Biochemist: The target is AriR, a two-component-system connector protein from Gammaproteobacteria: MMVKMMNTAITQQPDIYSALPDHVLSDYFRHAGDALAEEAMVLGAAIRHILIKGEHINNKNIILSLIQTLEVTDDIVHADVIRKTLEIVVGHTIDDI

The starting antibody Fv is: VH: QVQLQESGPGLVKPSETLSLTCTVSGFSITSGLLHWVRQAPGKGLEWLGVIFKRFPLSYNTPFTSRLTISVDTSKNQFSLKLSSVTAADTAVYYCARSELMGIDHWGQGTLVTVSS VL: EIVLTQSPDFQSVTPKEKVTITCRASQSVDNHLHWYQQKPDQSPKLLIKKASKLLSGIPSRFSGSGSGTDFTLTINSLEAEDAATYYCQQFGPDPGTFGQGTKLEIK

Here is the predicted structure of the unmutated complex.
Amino acid sequence: MMVKMMNTAITQQPDIYSALPDHVLSDYFRHAGDALAEEAMVLGAAIRHILIKGEHINNKNIILSLIQTLEVTDDIVHADVIRKTLEIVVGHTIDDI
Amino acid sequence: QVQLQESGPGLVKPSETLSLTCTVSGFSITSGLLHWVRQAPGKGLEWLGVIFKRFPLSYNTPFTSRLTISVDTSKNQFSLKLSSVTAADTAVYYCARSELMGIDHWGQGTLVTVSS
Amino acid sequence: EIVLTQSPDFQSVTPKEKVTITCRASQSVDNHLHWYQQKPDQSPKLLIKKASKLLSGIPSRFSGSGSGTDFTLTINSLEAEDAATYYCQQFGPDPGTFGQGTKLEIK
Repeated sequence: MMVKMMNTAITQQPDIYSALPDHVLSDYFRHAGDALAEEAMVLGAAIRHILIKGEHINNKNIILSLIQTLEVTDDIVHADVIRKTLEIVVGHTIDDI
Repeated sequence: QVQLQESGPGLVKPSETLSLTCTVSGFSITSGLLHWVRQAPGKGLEWLGVIFKRFPLSYNTPFTSRLTISVDTSKNQFSLKLSSVTAADTAVYYCARSELMGIDHWGQGTLVTVSS
Repeated sequence: EIVLTQSPDFQSVTPKEKVTITCRASQSVDNHLHWYQQKPDQSPKLLIKKASKLLSGIPSRFSGSGSGTDFTLTINSLEAEDAATYYCQQFGPDPGTFGQGTKLEIK
């Protein structure tokens, strides 16, 4: 796996976590480091997709984006990464909104 | 077998709240996406909203101020409330389920008529 | 919101003929396009998900194609039981929407 390329890509992109209003969720990913590196890339792609659409970044829109991505993902291994990312975001979502 | 069944009053007076419940069997209500869809007599299908797990993810734009969808996981049920109804809300109401976004299981539908 | 326009609205068809129904989206929906069959007085039934993936138990005479904005449902060698209204549905961009429907009748 191209760890060196992943690090280069991450450091060259805007800090996606700074655009995420849910500080508990962003801190969870930051503290996990390499343990959730693939899930963090999936989350970053979802946030970027929401920004390109001009929509608000919130956990509901992230959940919708992850479900849409999962729907068109045929690779079983990548789909499992998306599912894990989805479960993390759902677990950090407040019931009353 | 996965089954969904709508229940609730078939007649609702104008300006009141339409309230329906969907009872689910054969799967956990938290194992997919749950939808409400309606169809006015002789008309096409109209998507109303979706819940994932226990969270209402999205409502169709015309309904955002009037529609509430909620879940009771202890009863394996989810519900629809549509406030301030008019004759235009007369329709067959379907509850439905999908694993992702393709809706693969539908209830029988229940006709709700809005009339004095 | 995404408008899905189906064509034709209505078609009277002869058994064993090939039938083509189109669905055009006002903006790209990628492959988040699904097809449903609804027979009179029945609930809709999912036929095809993700533009082209036929559900288990659906006859192989049904097929779907397309991506982005232009989608097609094809029935090769129509049977009498295929008389129904067909809907396309997208949930790419929020909110989800349905096409207006295409009604097929048997001559």

How does it sit?

Structural biologist: Mostly against helices. I label antibody residues HC or LC, for heavy or light chain, numbering each sequentially; unlabelled residues are AriR's. HC Leu33, HC Phe52 and HC Met101 gather around Ile67, while the light chain hydrogen-bonds to Gln68 and Glu71. Every structure and binding change here is computed, not measured.

Biochemist: HC Gly102, in CDR-H3, only grazes Glu71. Is HC G102L harmful or helpful?

Structural biologist: Very harmful, the prediction says. No reliable pose emerges. Perhaps the loop lacks room for leucine or needs glycine's backbone freedom.

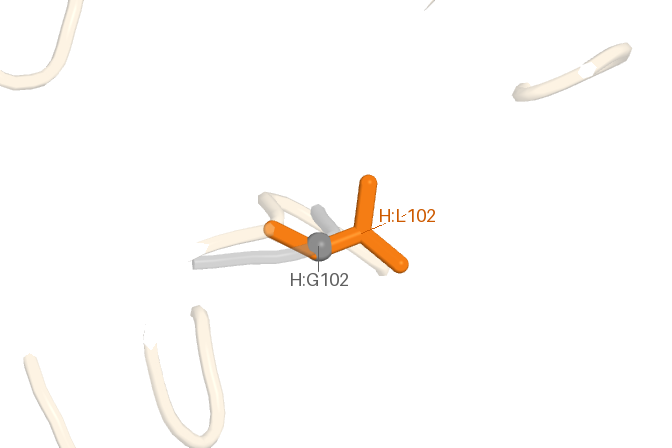
HC G102L, with the old side chain gray and the new one orange; target residues, blue in these close-ups, are too distant to appear here. Dashes in these pictures mark polar contacts in a single prediction; the text counts only contacts that most of the models share.

Biochemist: HC Phe55, in CDR-H2, rests against Val90 and Thr93. What's HC F55V likely to do to binding?

Structural biologist: Likely enhance it. Valine keeps Thr93 and trades Val90 for Lys60, so a compact hydrophobic group may fit more comfortably. This candidate becomes the parent for further swaps.

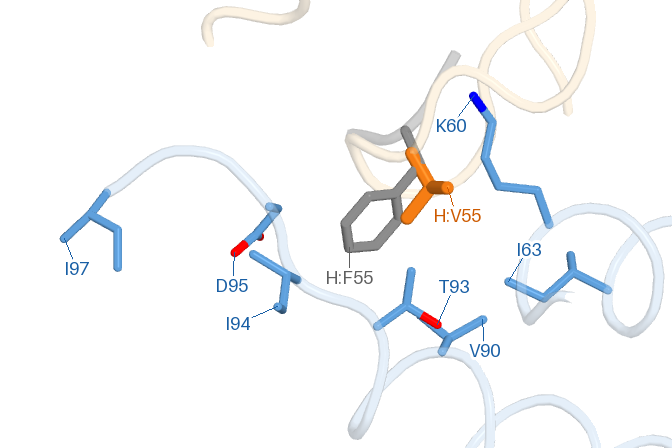
HC F55V with target Lys60, Val90 and Thr93.

Biochemist: HC Met101 lies against Ile67 and Glu71, its backbone hydrogen-bonding to the latter. If HC M101K were made, would binding suffer?

Structural biologist: Yes, predicted binding suffers badly, with no trustworthy pose. Burying a charge beside Ile67 probably costs more than Glu71 could repay.

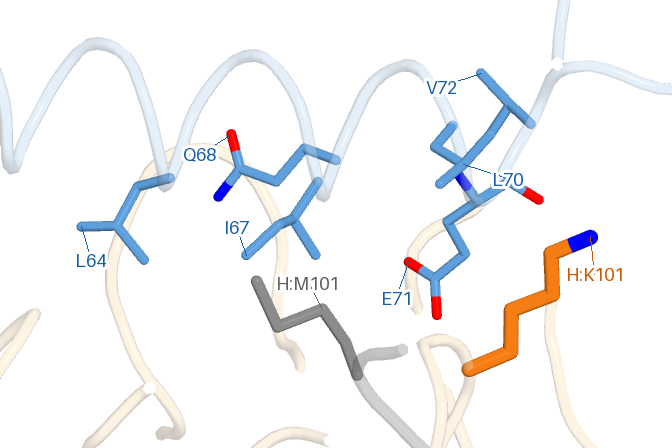
HC M101K laid onto the parent's pose, near target Ile67, Gln68 and Glu71.

Biochemist: HC Leu33, in CDR-H1, also touches Ile67. Is HC L33F worth synthesizing for tighter binding?

Structural biologist: No, it is expected to bind far worse. Its placement is uncertain, but the ring may be too bulky for this spot.

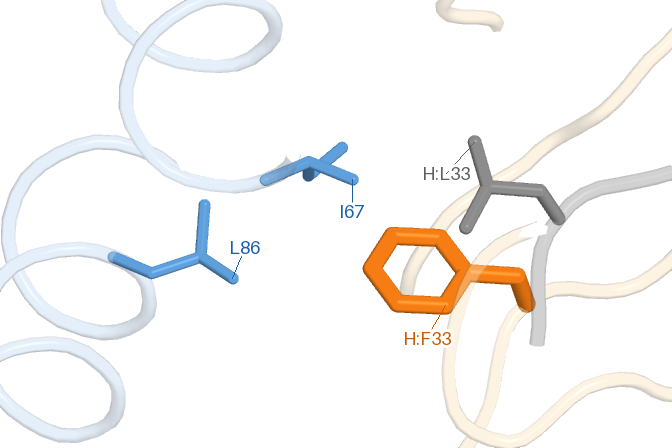
HC L33F with target Ile67 and Leu86.

Biochemist: In the parent, HC Arg54 of CDR-H2 just brushes Asp95 and Asp96. Does HC R54F harm or help?

Structural biologist: Neither, apparently: computed binding is about level, so arginine stays. Phenylalanine merely skims Ile97, suggesting that neither side chain contributes much.

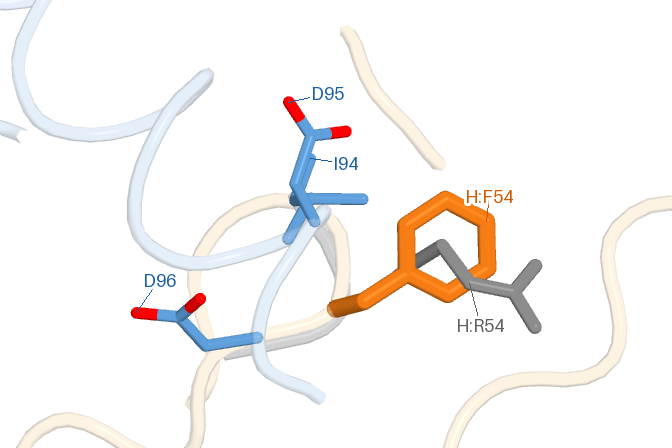
HC R54F with target Ile94, Asp95 and Asp96.

Biochemist: Back to HC Leu33 on Ile67. What is HC L33D likely to do?

Structural biologist: Diminish binding, by the prediction. The antibody sits differently, and aspartate finds no lasting contact. Together with the phenylalanine result, this suggests that both leucine's size and its nonpolar character matter.

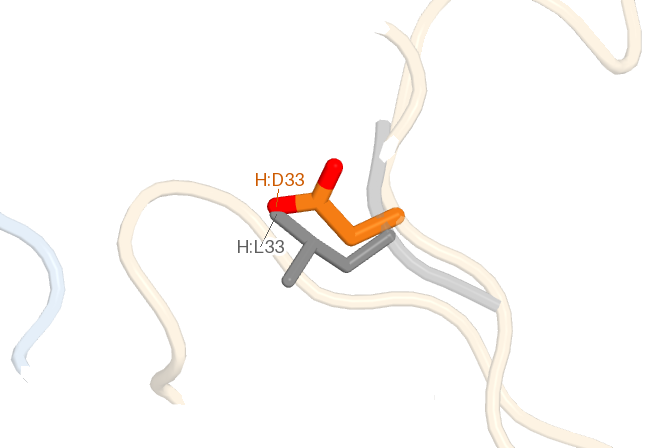
HC L33D, with the parent laid onto the candidate's pose.

Biochemist: HC Leu100, in CDR-H3, leans on Leu70 and Glu71. Would binding suffer with HC R100 replacing it, the swap L100R?

Structural biologist: Yes, it is predicted to. No dependable pose shows why, though arginine may give up hydrophobic packing on Leu70 without securing a salt bridge.

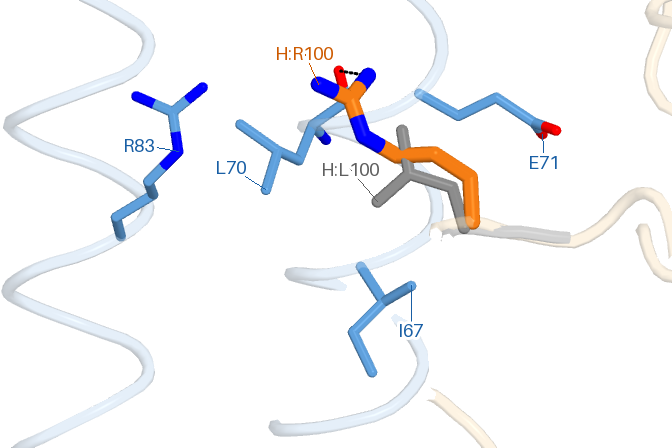
HC L100R with target Leu70, Glu71 and Arg83.

Biochemist: Take HC Met101 again, against Ile67 and Glu71. Is HC M101L worth making?

Structural biologist: Yes, likely worth it, as modelled binding improves. Leucine keeps both contacts and the backbone hydrogen bond and adds Gln68, while LC His32 gains packing against Glu71. A less flexible hydrophobic side chain may fill the space more neatly. This is the new parent.

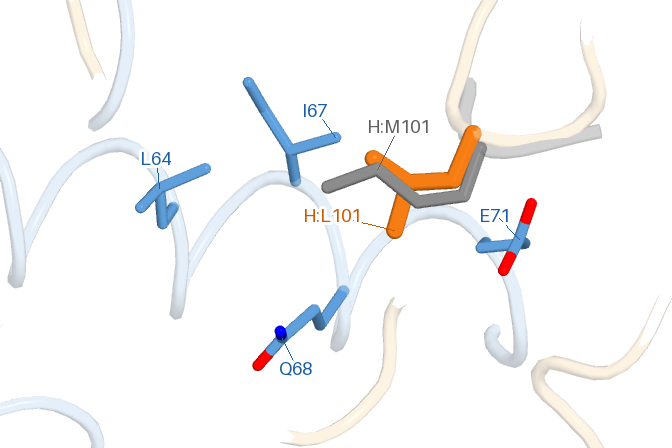
HC M101L with target Ile67, Gln68 and Glu71.

Biochemist: HC Lys53, in CDR-H2, lies along Val90. Is HC K53G harmful or helpful?

Structural biologist: Harmful, according to the prediction. Glycine makes no persistent contact. Lysine's hydrocarbon stem probably provides useful cover for Val90, and glycine may also loosen the loop.

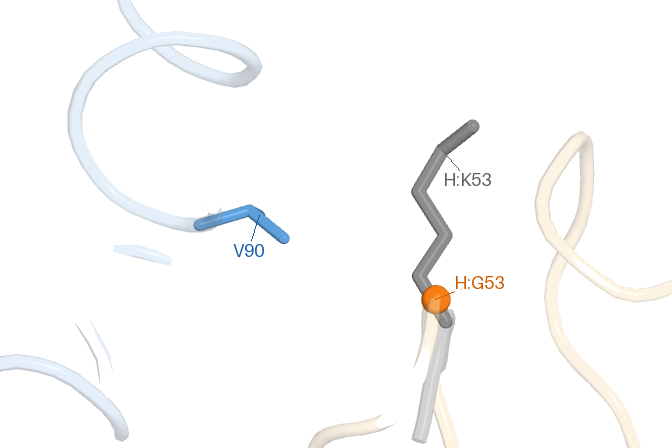
HC K53G with target Val90.

Biochemist: LC Pro93, in CDR-L3, has no consistent contact with AriR. What should I expect from LC P93G?

Structural biologist: Enhanced binding is predicted. Glycine itself hardly reaches Gln68, but LC His32 gains a hydrogen bond to that residue's backbone and packing against Val72. Removing proline's constraint may let the neighboring loops settle closer. The parent now carries this swap too.

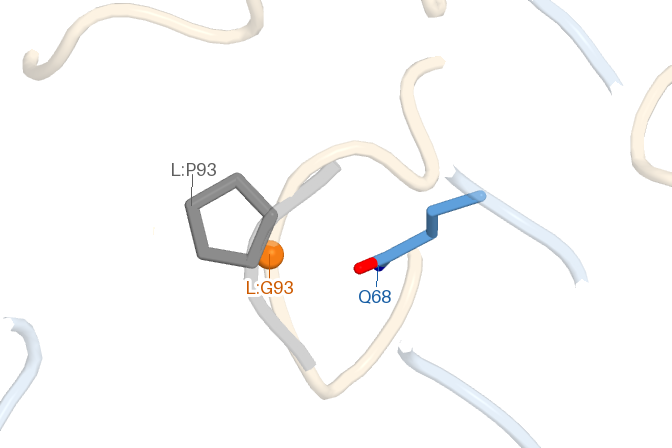
LC P93G with target Gln68.

Biochemist: Next door, the backbone of LC Gly92 hydrogen-bonds to AriR's Lys53 and Gln68. If LC G92L were made, would binding suffer?

Structural biologist: Yes, computed binding weakens. Leucine keeps the Gln68 bond and reaches Val72, but loses the bond to AriR's Lys53. The bonds from HC Pro56 to Lys60 and from LC His32 to Gln68's backbone also go. The added packing seemingly cannot cover those losses.

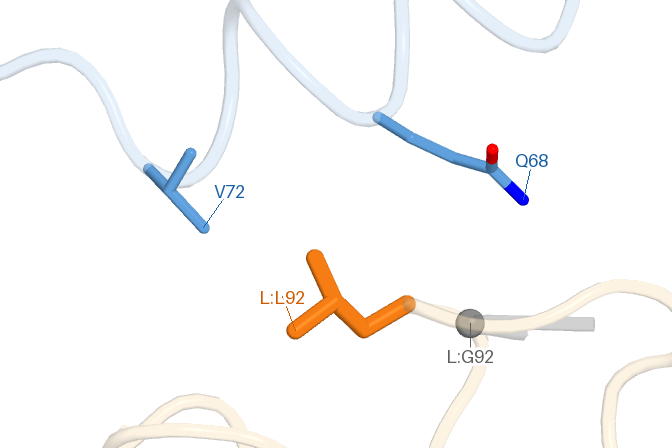
LC G92L with target Gln68 and Val72.

Biochemist: HC Leu101 contacts Ile67, Gln68 and Glu71. Does HC L101I merit synthesis for tighter binding?

Structural biologist: No, it is predicted to bind much worse. Isoleucine still touches Ile67 and Glu71 but loses Gln68 and the backbone bond to Glu71, and LC His32 loses its bond to Gln68's backbone. Branching right beside the backbone may distort a snug fit.

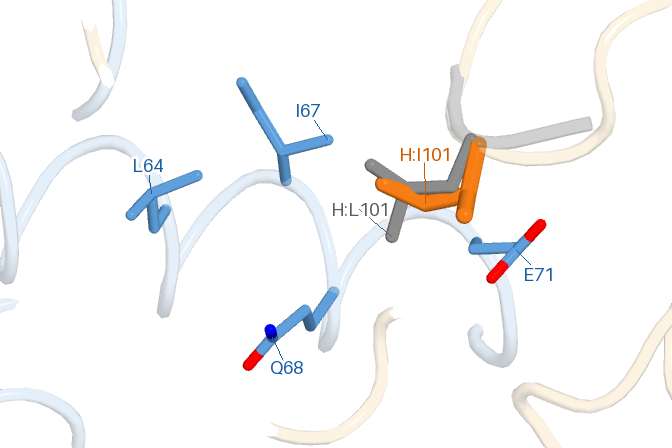
HC L101I with target Ile67, Gln68 and Glu71.

Biochemist: LC Asp94, in CDR-L3, sits against Leu64. Does LC D94M hurt or help?

Structural biologist: It hurts predicted binding. Methionine also meets Leu64, and HC Leu57 gains contact there, but LC Phe91 loses it. The longer side chain may displace a better partner, although the contacts don't settle this.

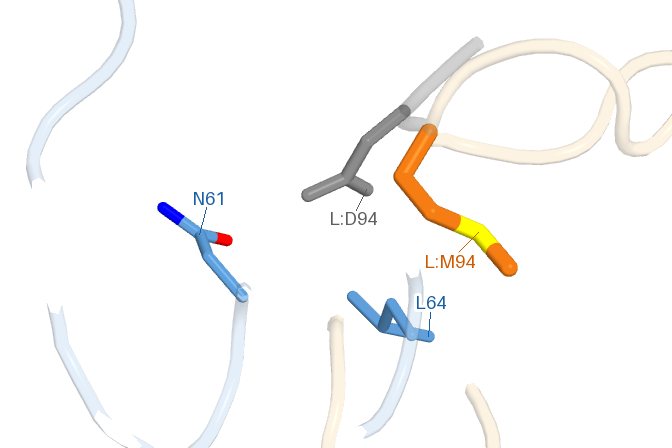
LC D94M with target Asn61 and Leu64.

Biochemist: HC Leu57, in CDR-H2, presses on Ile63. What's the likely effect of HC L57V?

Structural biologist: A large drop in expected binding. Valine touches Leu64 instead, and HC Pro56 loses its hydrogen bond to Lys60. Leucine's reach seems necessary to seat this loop.

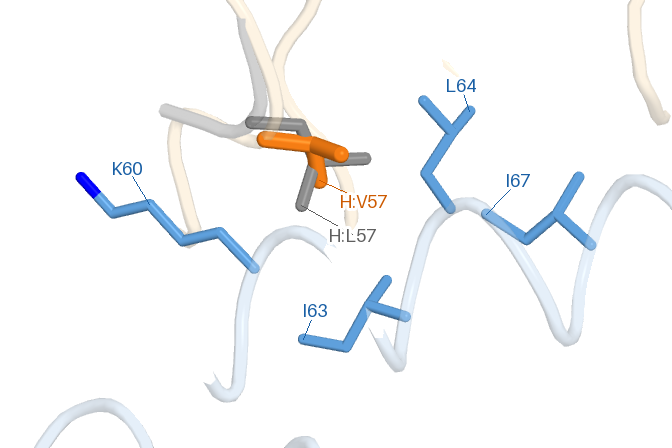
HC L57V with target Lys60, Ile63 and Leu64.

Biochemist: Return to LC Gly92 and its backbone bonds to AriR's Lys53 and Gln68. Would binding suffer with LC G92Q?

Structural biologist: Yes, that is the prediction. Only the Gln68 bond survives, and LC His32 loses both its packing on Gln68 and its bond to that backbone. Since polar and nonpolar replacements both disrupt the network, glycine's small size or flexibility probably matters.

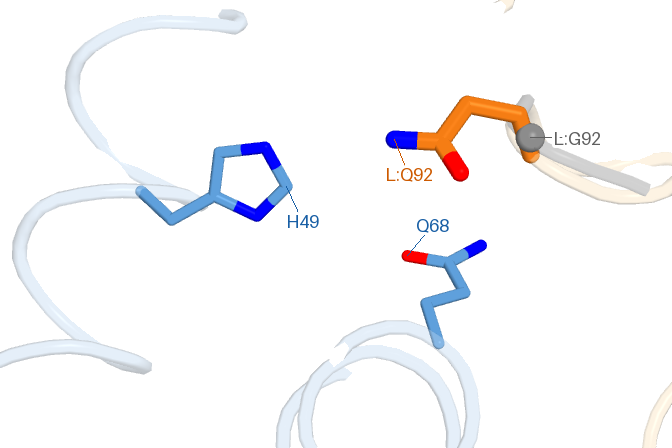
LC G92Q with target His49 and Gln68.

Biochemist: HC Pro56, in CDR-H2, hydrogen-bonds to Lys60 through its backbone. Is HC P56Y worth synthesizing?

Structural biologist: No, modelled binding is worse. Tyrosine exchanges that bond for packing against Lys60, Ile63 and Leu64. HC Arg54 gains a salt bridge to Asp95 and a backbone bond to Asp96, and HC Val55 moves from Lys60 to Val90. However, HC Phe52 loses Val90 and HC Leu57 loses Ile63. Proline may hold a loop shape worth more than the new contacts.

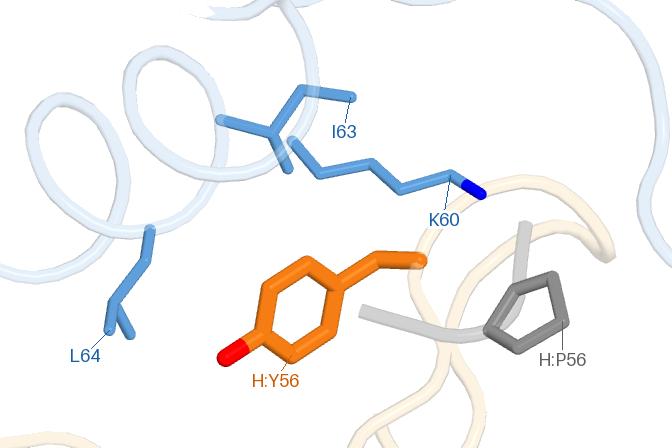
HC P56Y with target Lys60, Ile63 and Leu64.

Biochemist: Which design comes out best overall?

Structural biologist: The one combining HC F55V, HC M101L and LC P93G. It is predicted to bind far better than the start, with a confidently modelled interface: VH: QVQLQESGPGLVKPSETLSLTCTVSGFSITSGLLHWVRQAPGKGLEWLGVIFKRVPLSYNTPFTSRLTISVDTSKNQFSLKLSSVTAADTAVYYCARSELLGIDHWGQGTLVTVSS VL: EIVLTQSPDFQSVTPKEKVTITCRASQSVDNHLHWYQQKPDQSPKLLIKKASKLLSGIPSRFSGSGSGTDFTLTINSLEAEDAATYYCQQFGGDPGTFGQGTKLEIK

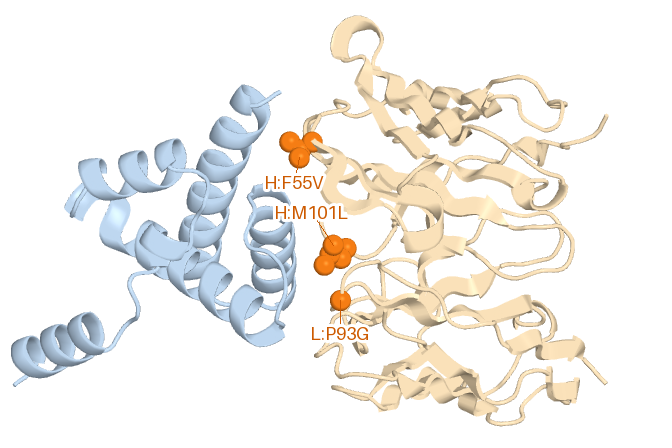
The whole final complex, with AriR pale blue, the antibody pale orange and side chains that differ from the start as orange spheres.

Biochemist: So what does AriR want from a binder?

Structural biologist: The predictions favor closely fitted hydrophobic side chains over Ile63, Ile67, Leu70, Leu86 and Val90: leucines at HC 33, 57, 100 and 101, alongside HC Phe52 and the stem of HC Lys53. Near Lys60, they prefer compact HC Val55 and rigid HC Pro56.

They also favor a hydrogen-bond network around Gln68 and Glu71, supplied by LC His32, LC Lys50 and the backbones of HC Leu101, LC Phe91 and LC Gly92. Glycine suits LC 92 and 93, and aspartate beats methionine at LC 94, whereas HC 54 accepts arginine or phenylalanine.

They argue against charges at HC 33, 100 or 101, extra bulk at HC 33, HC 102 or LC 92, and branching next to the backbone at HC 57 or 101.